Mutating a minibinder against a putative gamma-glutamylcyclotransferase

The target was a putative gamma-glutamylcyclotransferase from the Parcubacteria group, possibly a single domain of the protein. Its site comprised several strand residues, neighboring loops and a helical stretch near the C-terminus. All structures were computer models, and every effect on binding was predicted from them rather than measured.

Target sequence: MEKLFVYGTLKEPEIQKEAVGRVMGGVPDSLKGWRKTEIFIEGEDYPVIVPDEKGIVDGLLLEVSPEELKTLDDYETEYKRMGVVLESGNKAWVYVVLKLL

Starting binder, 69 residues: QRREARERFRRTVEPKLEHPEDASVAEIVELMEEMNAFAKAALAAGDEEEYERRRRIYRRFLEEQGLLQ

Folding the sequences together gives this model.
Amino acid sequence: MEKLFVYGTLKEPEIQKEAVGRVMGGVPDSLKGWRKTEIFIEGEDYPVIVPDEKGIVDGLLLEVSPEELKTLDDYETEYKRMGVVLESGNKAWVYVVLKLL
Amino acid sequence: QRREARERFRRTVEPKLEHPEDASVAEIVELMEEMNAFAKAALAAGDEEEYERRRRIYRRFLEEQGLLQ
């Protein structure tokens, strides 16, 4: 199982079911040194995170299979995965649009 | 109003995008948020030509910085 930190629409059970066919649940966690904002692409706002020394992003830590991660990569067409360490100490993937470090 | 909005974008935002090598991460994020605001204003004014122009400029900037994946 892989660990995925989500901070936007993937926190919603309905979106989880749409994306991978099940409600993944998850536990609250947070990512320090980042803040949530938006990027406006093709007429729509998309949630993104950006570096911010004083920032923190609240979200959910999900457990997903490697196969589910591949499905989520296709679902998150505007995002790419990167590795982070959460406040809990868990290593996890997170989706970003901009590769800002 | 469109003419003035186009001139303000070209005067204030575009110069920051054309000299990116000195931009800090914080400056890049600020430019992103400024671009969002200007893009939304162009769409709200019905100026789709300026919206598309601003989007292309910003995308090229991100690509030149190695930021767009």
């Amino acid at each position: 199982m892989e660990k995925l930190f989500v901070y936007g629409t993937l926190k919603e059970p309905e979106i989880q079911k749409e994306a991978v066919g099940r409600v993944m649940g998850g536990v609250p966690d947070s990512l320090k040194g980042w803040r949530k904002t938006e990027i406006f692409i093709e007429g729509e706002d998309y949630p993104v995170i950006v570096p911010d020394e004083k920032g923190i992003v609240d979200g959910l830590l999900l457990e997903v299979s490697p196969e589910e991660l591949k499905t989520l990569d296709d679902y998150e067409t505007e995002y790419k995965r990167m590795g982070v360490v959460l406040e809990s100490g868990n290593k996890a993937w997170v989706y970003v649009v901009l590769k800002l470090l | 109003q469109r003419r003035e909005a186009r001139e303000r974008f070209r005067r204030t935002v575009e110069p920051k995008l054309e000299h990116p090598e000195d931009a800090s991460v914080a400056e890049i994020v600020e430019l992103m948020e400024e671009m969002n605001a200007f893009a939304k204003a162009a769409l709200a004014a019905g100026d789709e030509e300026e919206y598309e122009r601003r989007r292309r400029i910003y995308r090229r900037f991100l690509e030149e910085q190695g930021l767009l994946q």

Initially, the binder's second helix supplied most of the interface, lying along target R35 to F40 and reaching target D45, V50 and P51. Its third helix met target I39, F40 and G43, and its tail rested on target K80, K99 and L100. Below, residues belong to the binder unless labelled as the target's, and the parent is the best design at the time.

Candidate 1 carried E33Q and L67W, which rendered the binder less potent in the prediction. In the parent, E33 formed a salt bridge with target R35 and a hydrogen bond with target T37, while L67 lay against target L100. The candidate could not be placed reliably, so lost charge and added bulk were only possible explanations.

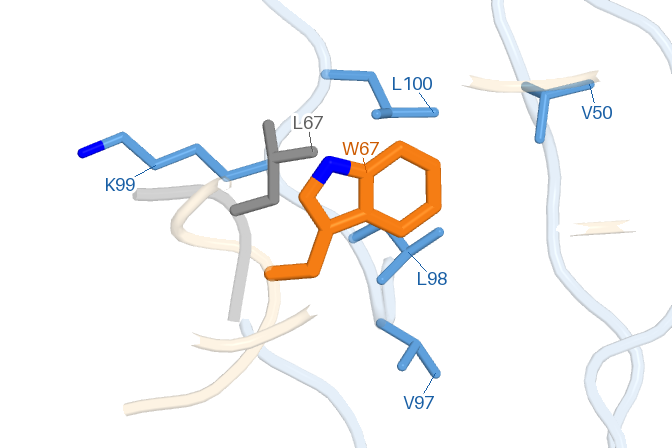
L67W overlaid on the parent's pose near target V50 and V97 to L100, with the old side chain gray, the new one orange and target residues blue. These views use one predicted model apiece and draw its polar contacts as dashes; a bond that most other predictions lack is treated as absent in the text.

Once M32R, K40R and Q69R were made, candidate 2 was expected to grip the target more loosely than the parent. M32 had touched target I39 and L98, K40 target F40 and D45, and Q69 target K80 and K99. No dependable pose emerged, although a charge in the hydrophobic surroundings of M32 was a plausible liability.

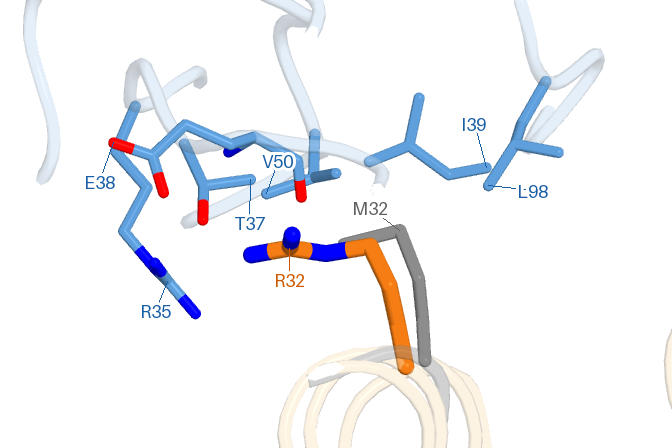
M32R overlaid on the parent's pose near target T37, I39, V50 and L98.

Candidate 3, the sequence containing E33M, K40Y and L67I, bound more loosely in the model. Its placement was uncertain. The mutations removed the charges that had paired with target R35 and D45 and reshaped the side chain beside target L100, any of which might have mattered.

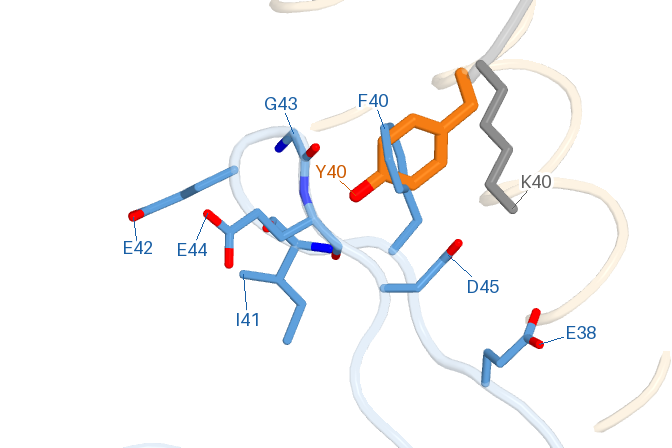
K40Y overlaid on the parent's pose near target E38, F40 and D45.

Predicted affinity following K40Y and L43Y, in candidate 4, turned out lower. Both original side chains had leaned on target F40. Tyrosines could in principle stack with that ring, but no convincing arrangement was found, perhaps because of crowding or the loss of the salt bridge to target D45.

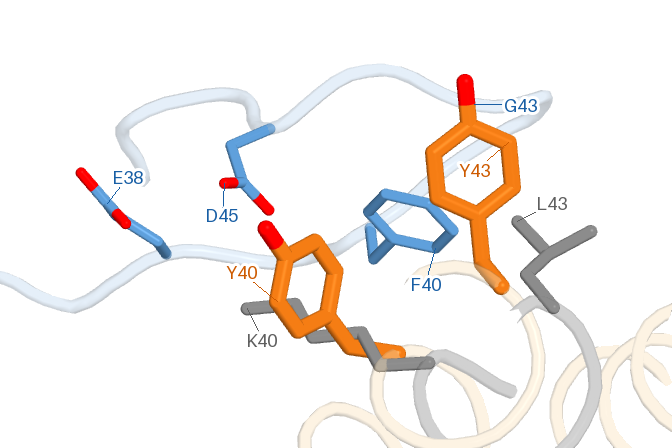
K40Y and L43Y with target E38, F40, G43 and D45.

Binding was evaluated for Y58Q and L68I in candidate 5, which were predicted to help. In the third helix, Y58 had rested on target I39, whereas Q58 hydrogen-bonded to the backbone of target F40. In the tail, L68 had lacked a stable partner, whereas I68 reached target I39. Q69 gained a backbone hydrogen bond to target E78 and left target K80, and N36 lost contact with target I39. The mutations may have been complementary, one satisfying the strand's backbone while the other covered its hydrophobic side chain. This candidate became the parent.

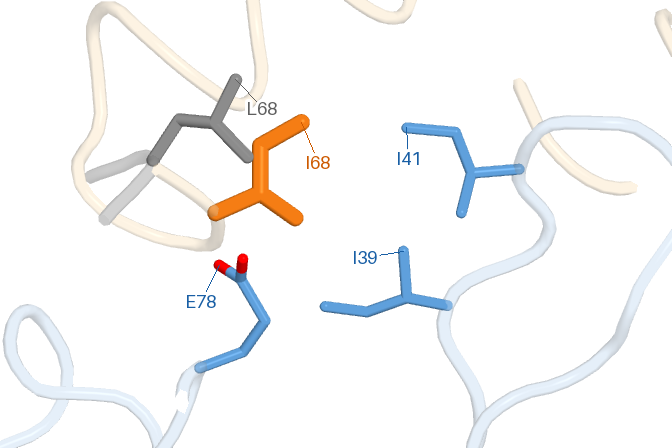
L68I with target I39, I41 and E78, the earlier binder overlaid on the new pose.

In candidate 6, A39S and Q65N seemed to leave computed affinity higher. S39 sat against target F40 as alanine had, and N65, like glutamine, only grazed target K99, so the local contacts did not explain the gain. Farther away, Q69 acquired a hydrogen bond to the backbone of target T77. Both mutations were carried forward.

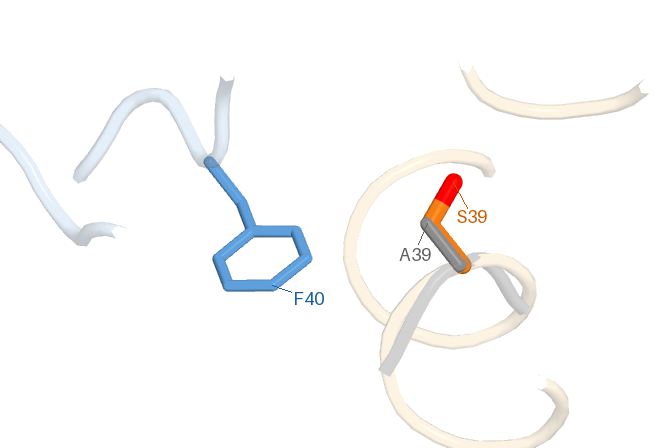
A39S beside target F40.

N36Q and L43I rendered candidate 7 a less potent binder in the model. Q36 kept the hydrogen bonds to the backbone of target E38 and F40 and added contact with target I39. I43 settled against target F40, which L43 only brushed in this parent. The added contacts offered no explanation for the decline.

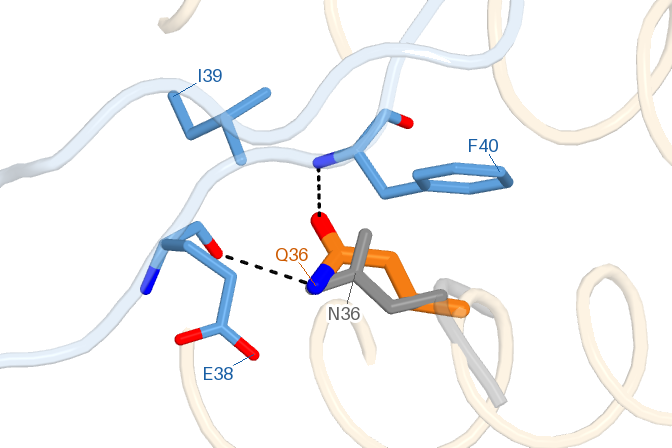
N36Q with target E38, I39 and F40.

Once N36Q, K40R and Q58Y were made, candidate 8 was predicted to hold the target far more loosely than the parent. Q36 again kept its hydrogen bonds, and R40 preserved the salt bridges that K40 now made with target E38 and D45. Even the restored Y58 bonded to the backbone of target F40. V25 gained contact with target L100 while L67 lost target V97, a small exchange that did not account for so large a drop.

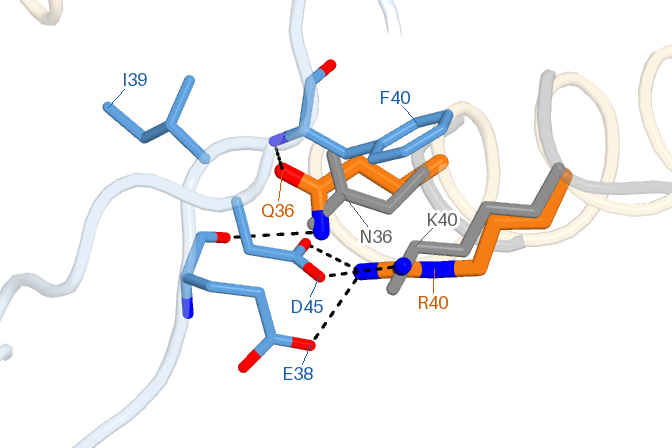
N36Q and K40R with target E38, I39, F40 and D45.

Candidate 9, containing K40R, R55K and L67Q, bound much more loosely in the prediction. R40 retained its salt bridges, and K55 paired with target E42 as R55 had. Q67 traded leucine's packing against target V97 for a backbone hydrogen bond to it and contact with target K80. Although M32, N36 and L43 gained packing, Q69 lost its hydrogen bonds to target T77 and E78. The rearranged tail may have contributed to the loss.

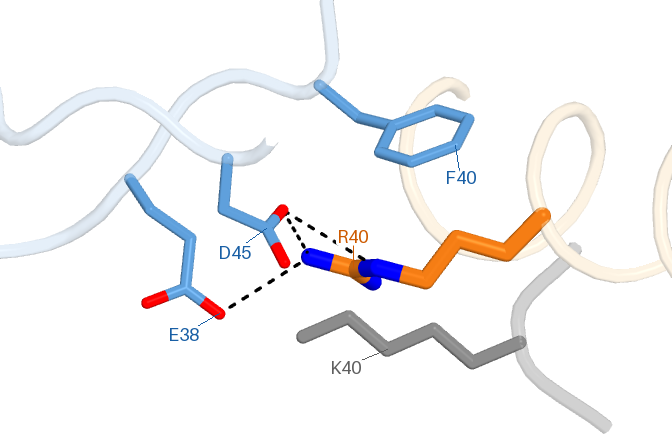
K40R with target E38, F40 and D45.

Computed affinity following E33Q and K40R, in candidate 10, turned out far lower. The model gave no trustworthy pose. Glutamine can still hydrogen-bond but lacks the charge with which E33 paired with target R35. That suggested the salt bridge mattered, though the arginine at position 40 could have shared the blame.

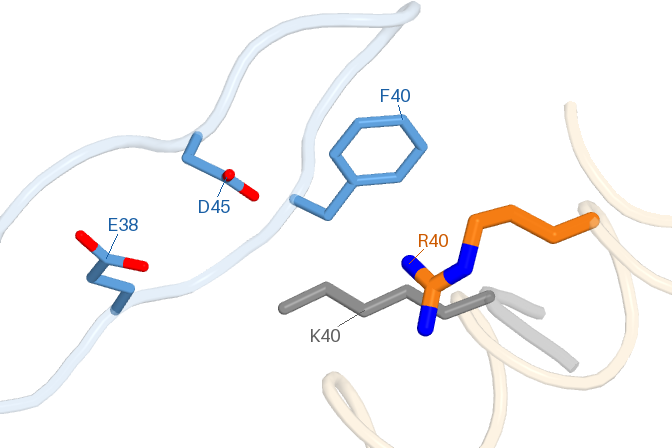
K40R near target E38, F40 and D45.

Binding was evaluated for R55P and R59Q in candidate 11, which were predicted to hurt it badly. Both arginines had formed salt bridges with target E42, and R59 also lay along target I41. The new contacts could not be established, but both charges were gone, and proline probably disturbed the third helix.

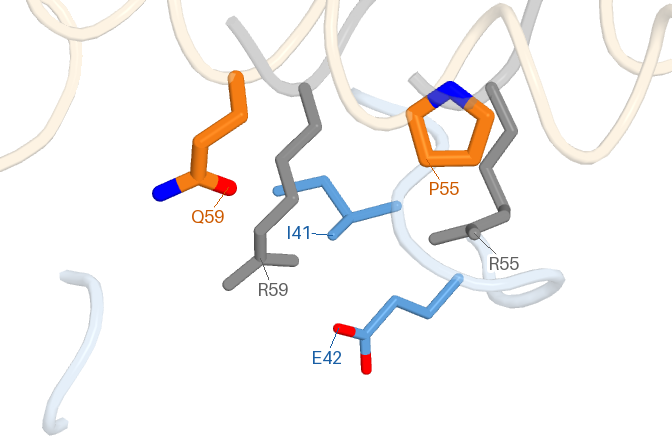
R55P and R59Q with target I41 and E42.

In candidate 12, M32R and N36Q appeared to leave modelled affinity far lower. M32 had covered target I39, next to the backbone held by N36, and the candidate had no reliable pose. Since Q36 had kept those backbone bonds in candidates 7 and 8, the arginine was the likelier cause of the lost pose.

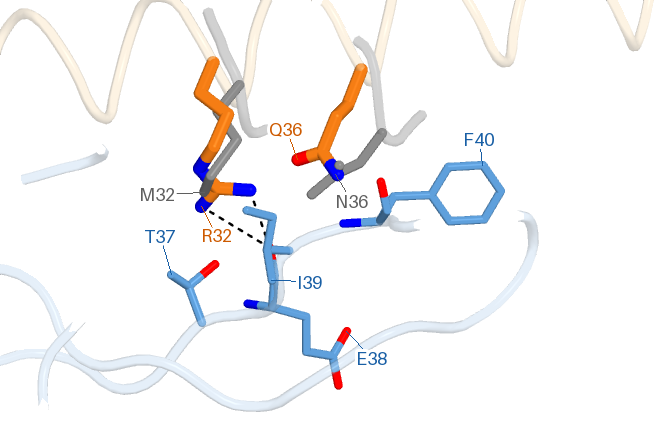
M32R and N36Q with target T37, E38, I39 and F40.

K40V, R59Y and L67I rendered candidate 13 far less potent at binding, by prediction. Its position on the target was unresolved. Valine and tyrosine could not replace the salt bridges to target E38, D45 and E42, which may have been costly, and isoleucine may have fitted target V97 differently from leucine.

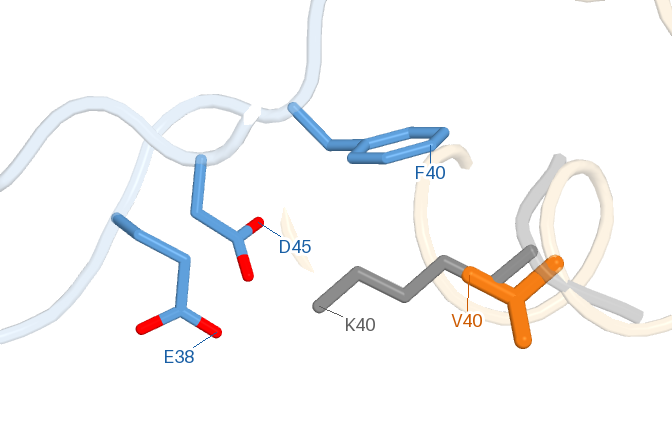
K40V overlaid on the parent's pose near target E38, F40 and D45.

With K40Q and L62A in place, candidate 14 was expected to grip far more loosely than the parent. L62 had covered target I39 and I41, a span that alanine is probably too short for, and glutamine removed the charge facing target E38 and D45. Without a dependable pose, both explanations remained inferences.

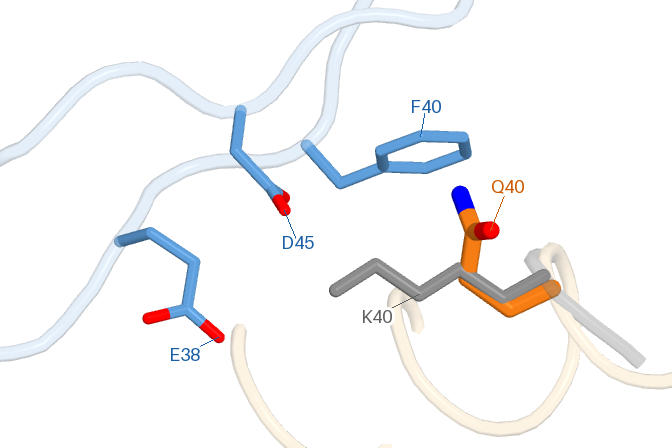
K40Q overlaid on the parent's pose near target E38, F40 and D45.

Candidate 15, the sequence containing M32R, N36R and L62E, bound far more loosely in the model. It too lacked a credible placement. Charged side chains replaced the hydrophobic cover of target I39 and I41 and the small amide that held the strand's backbone, presumably a poor match for that surface.

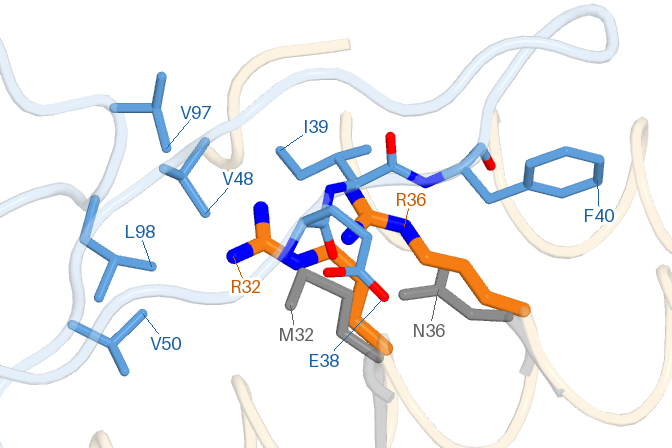
M32R and N36R overlaid on the parent's pose near target E38, I39, F40, V50 and L98.

Predicted affinity following Q1S, R8A and V25F, in candidate 16, turned out higher. Positions 1 and 8 had no lasting contact with the target before or after. V25 had touched only target P51, whereas the larger F25 spanned target V50, P51, K99 and L100. I68 also regained contact with target I39. The ring's broader packing was the likeliest cause, though it was not tested alone. This candidate became the parent.

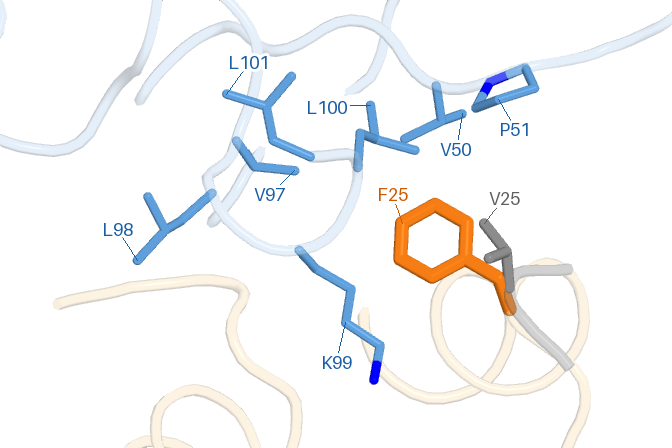
V25F with target V50, P51 and V97 to L101.

In candidate 17, H19N, E63R and Q69R seemed to leave predicted affinity about where it was. Positions 19 and 63 never engaged the target steadily. R69 kept glutamine's interactions with target E78 and added a hydrogen bond to the backbone of target T77, plus packing against target T77 and L98. These brought no evident benefit, and the parent was retained.

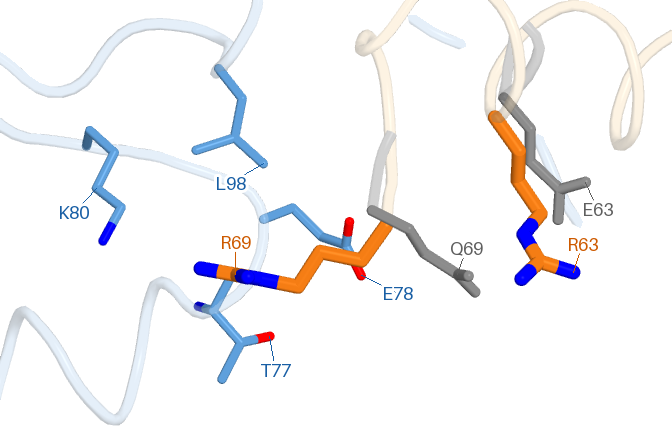
E63R and Q69R with target T77, E78, K80 and L98.

The best design was candidate 16, carrying Q1S, R8A, V25F, A39S, Y58Q, Q65N and L68I. It was predicted to bind far better than the start, with a confidently modelled interface.

Final sequence: SRREAREAFRRTVEPKLEHPEDASFAEIVELMEEMNAFSKAALAAGDEEEYERRRRIQRRFLEENGLIQ

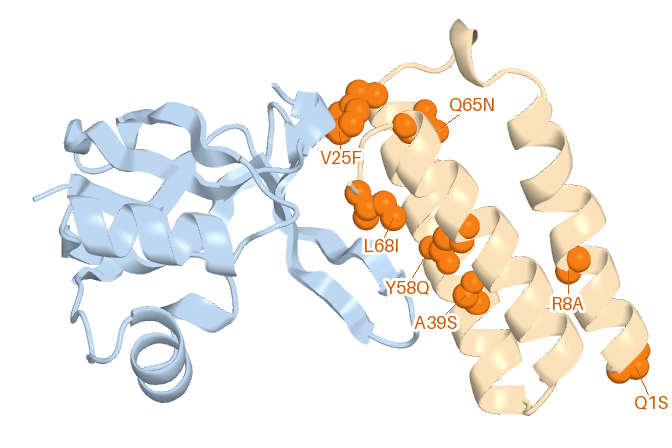
The final complex, with the target pale blue, the binder pale orange and side chains that differ from the start as orange spheres.

Overall, the predictions favored a binder that met both the backbone and the side chains of the target strand around I39. The amides of N36 and Q58 held that backbone, hydrophobic M32, L62 and I68 covered target I39, and small S39 sat against target F40. Aromatic F25, helped by V29, covered the patch around target V50, while L67 rested on target V97. Complementary charges surrounded this core: E33 for target R35, K40 for target D45, and R55 and R59 for target E42.

The predictions disfavored candidates that put charge at positions 32 or 62, shortened L62, lengthened N36, neutralized the salt bridges, replaced L67 or put proline in the third helix. Every candidate that replaced K40 fared worse, even with arginine. Because mutations always came in groups, these preferences were inferred rather than isolated, and extra contacts alone were no assurance of better predicted binding.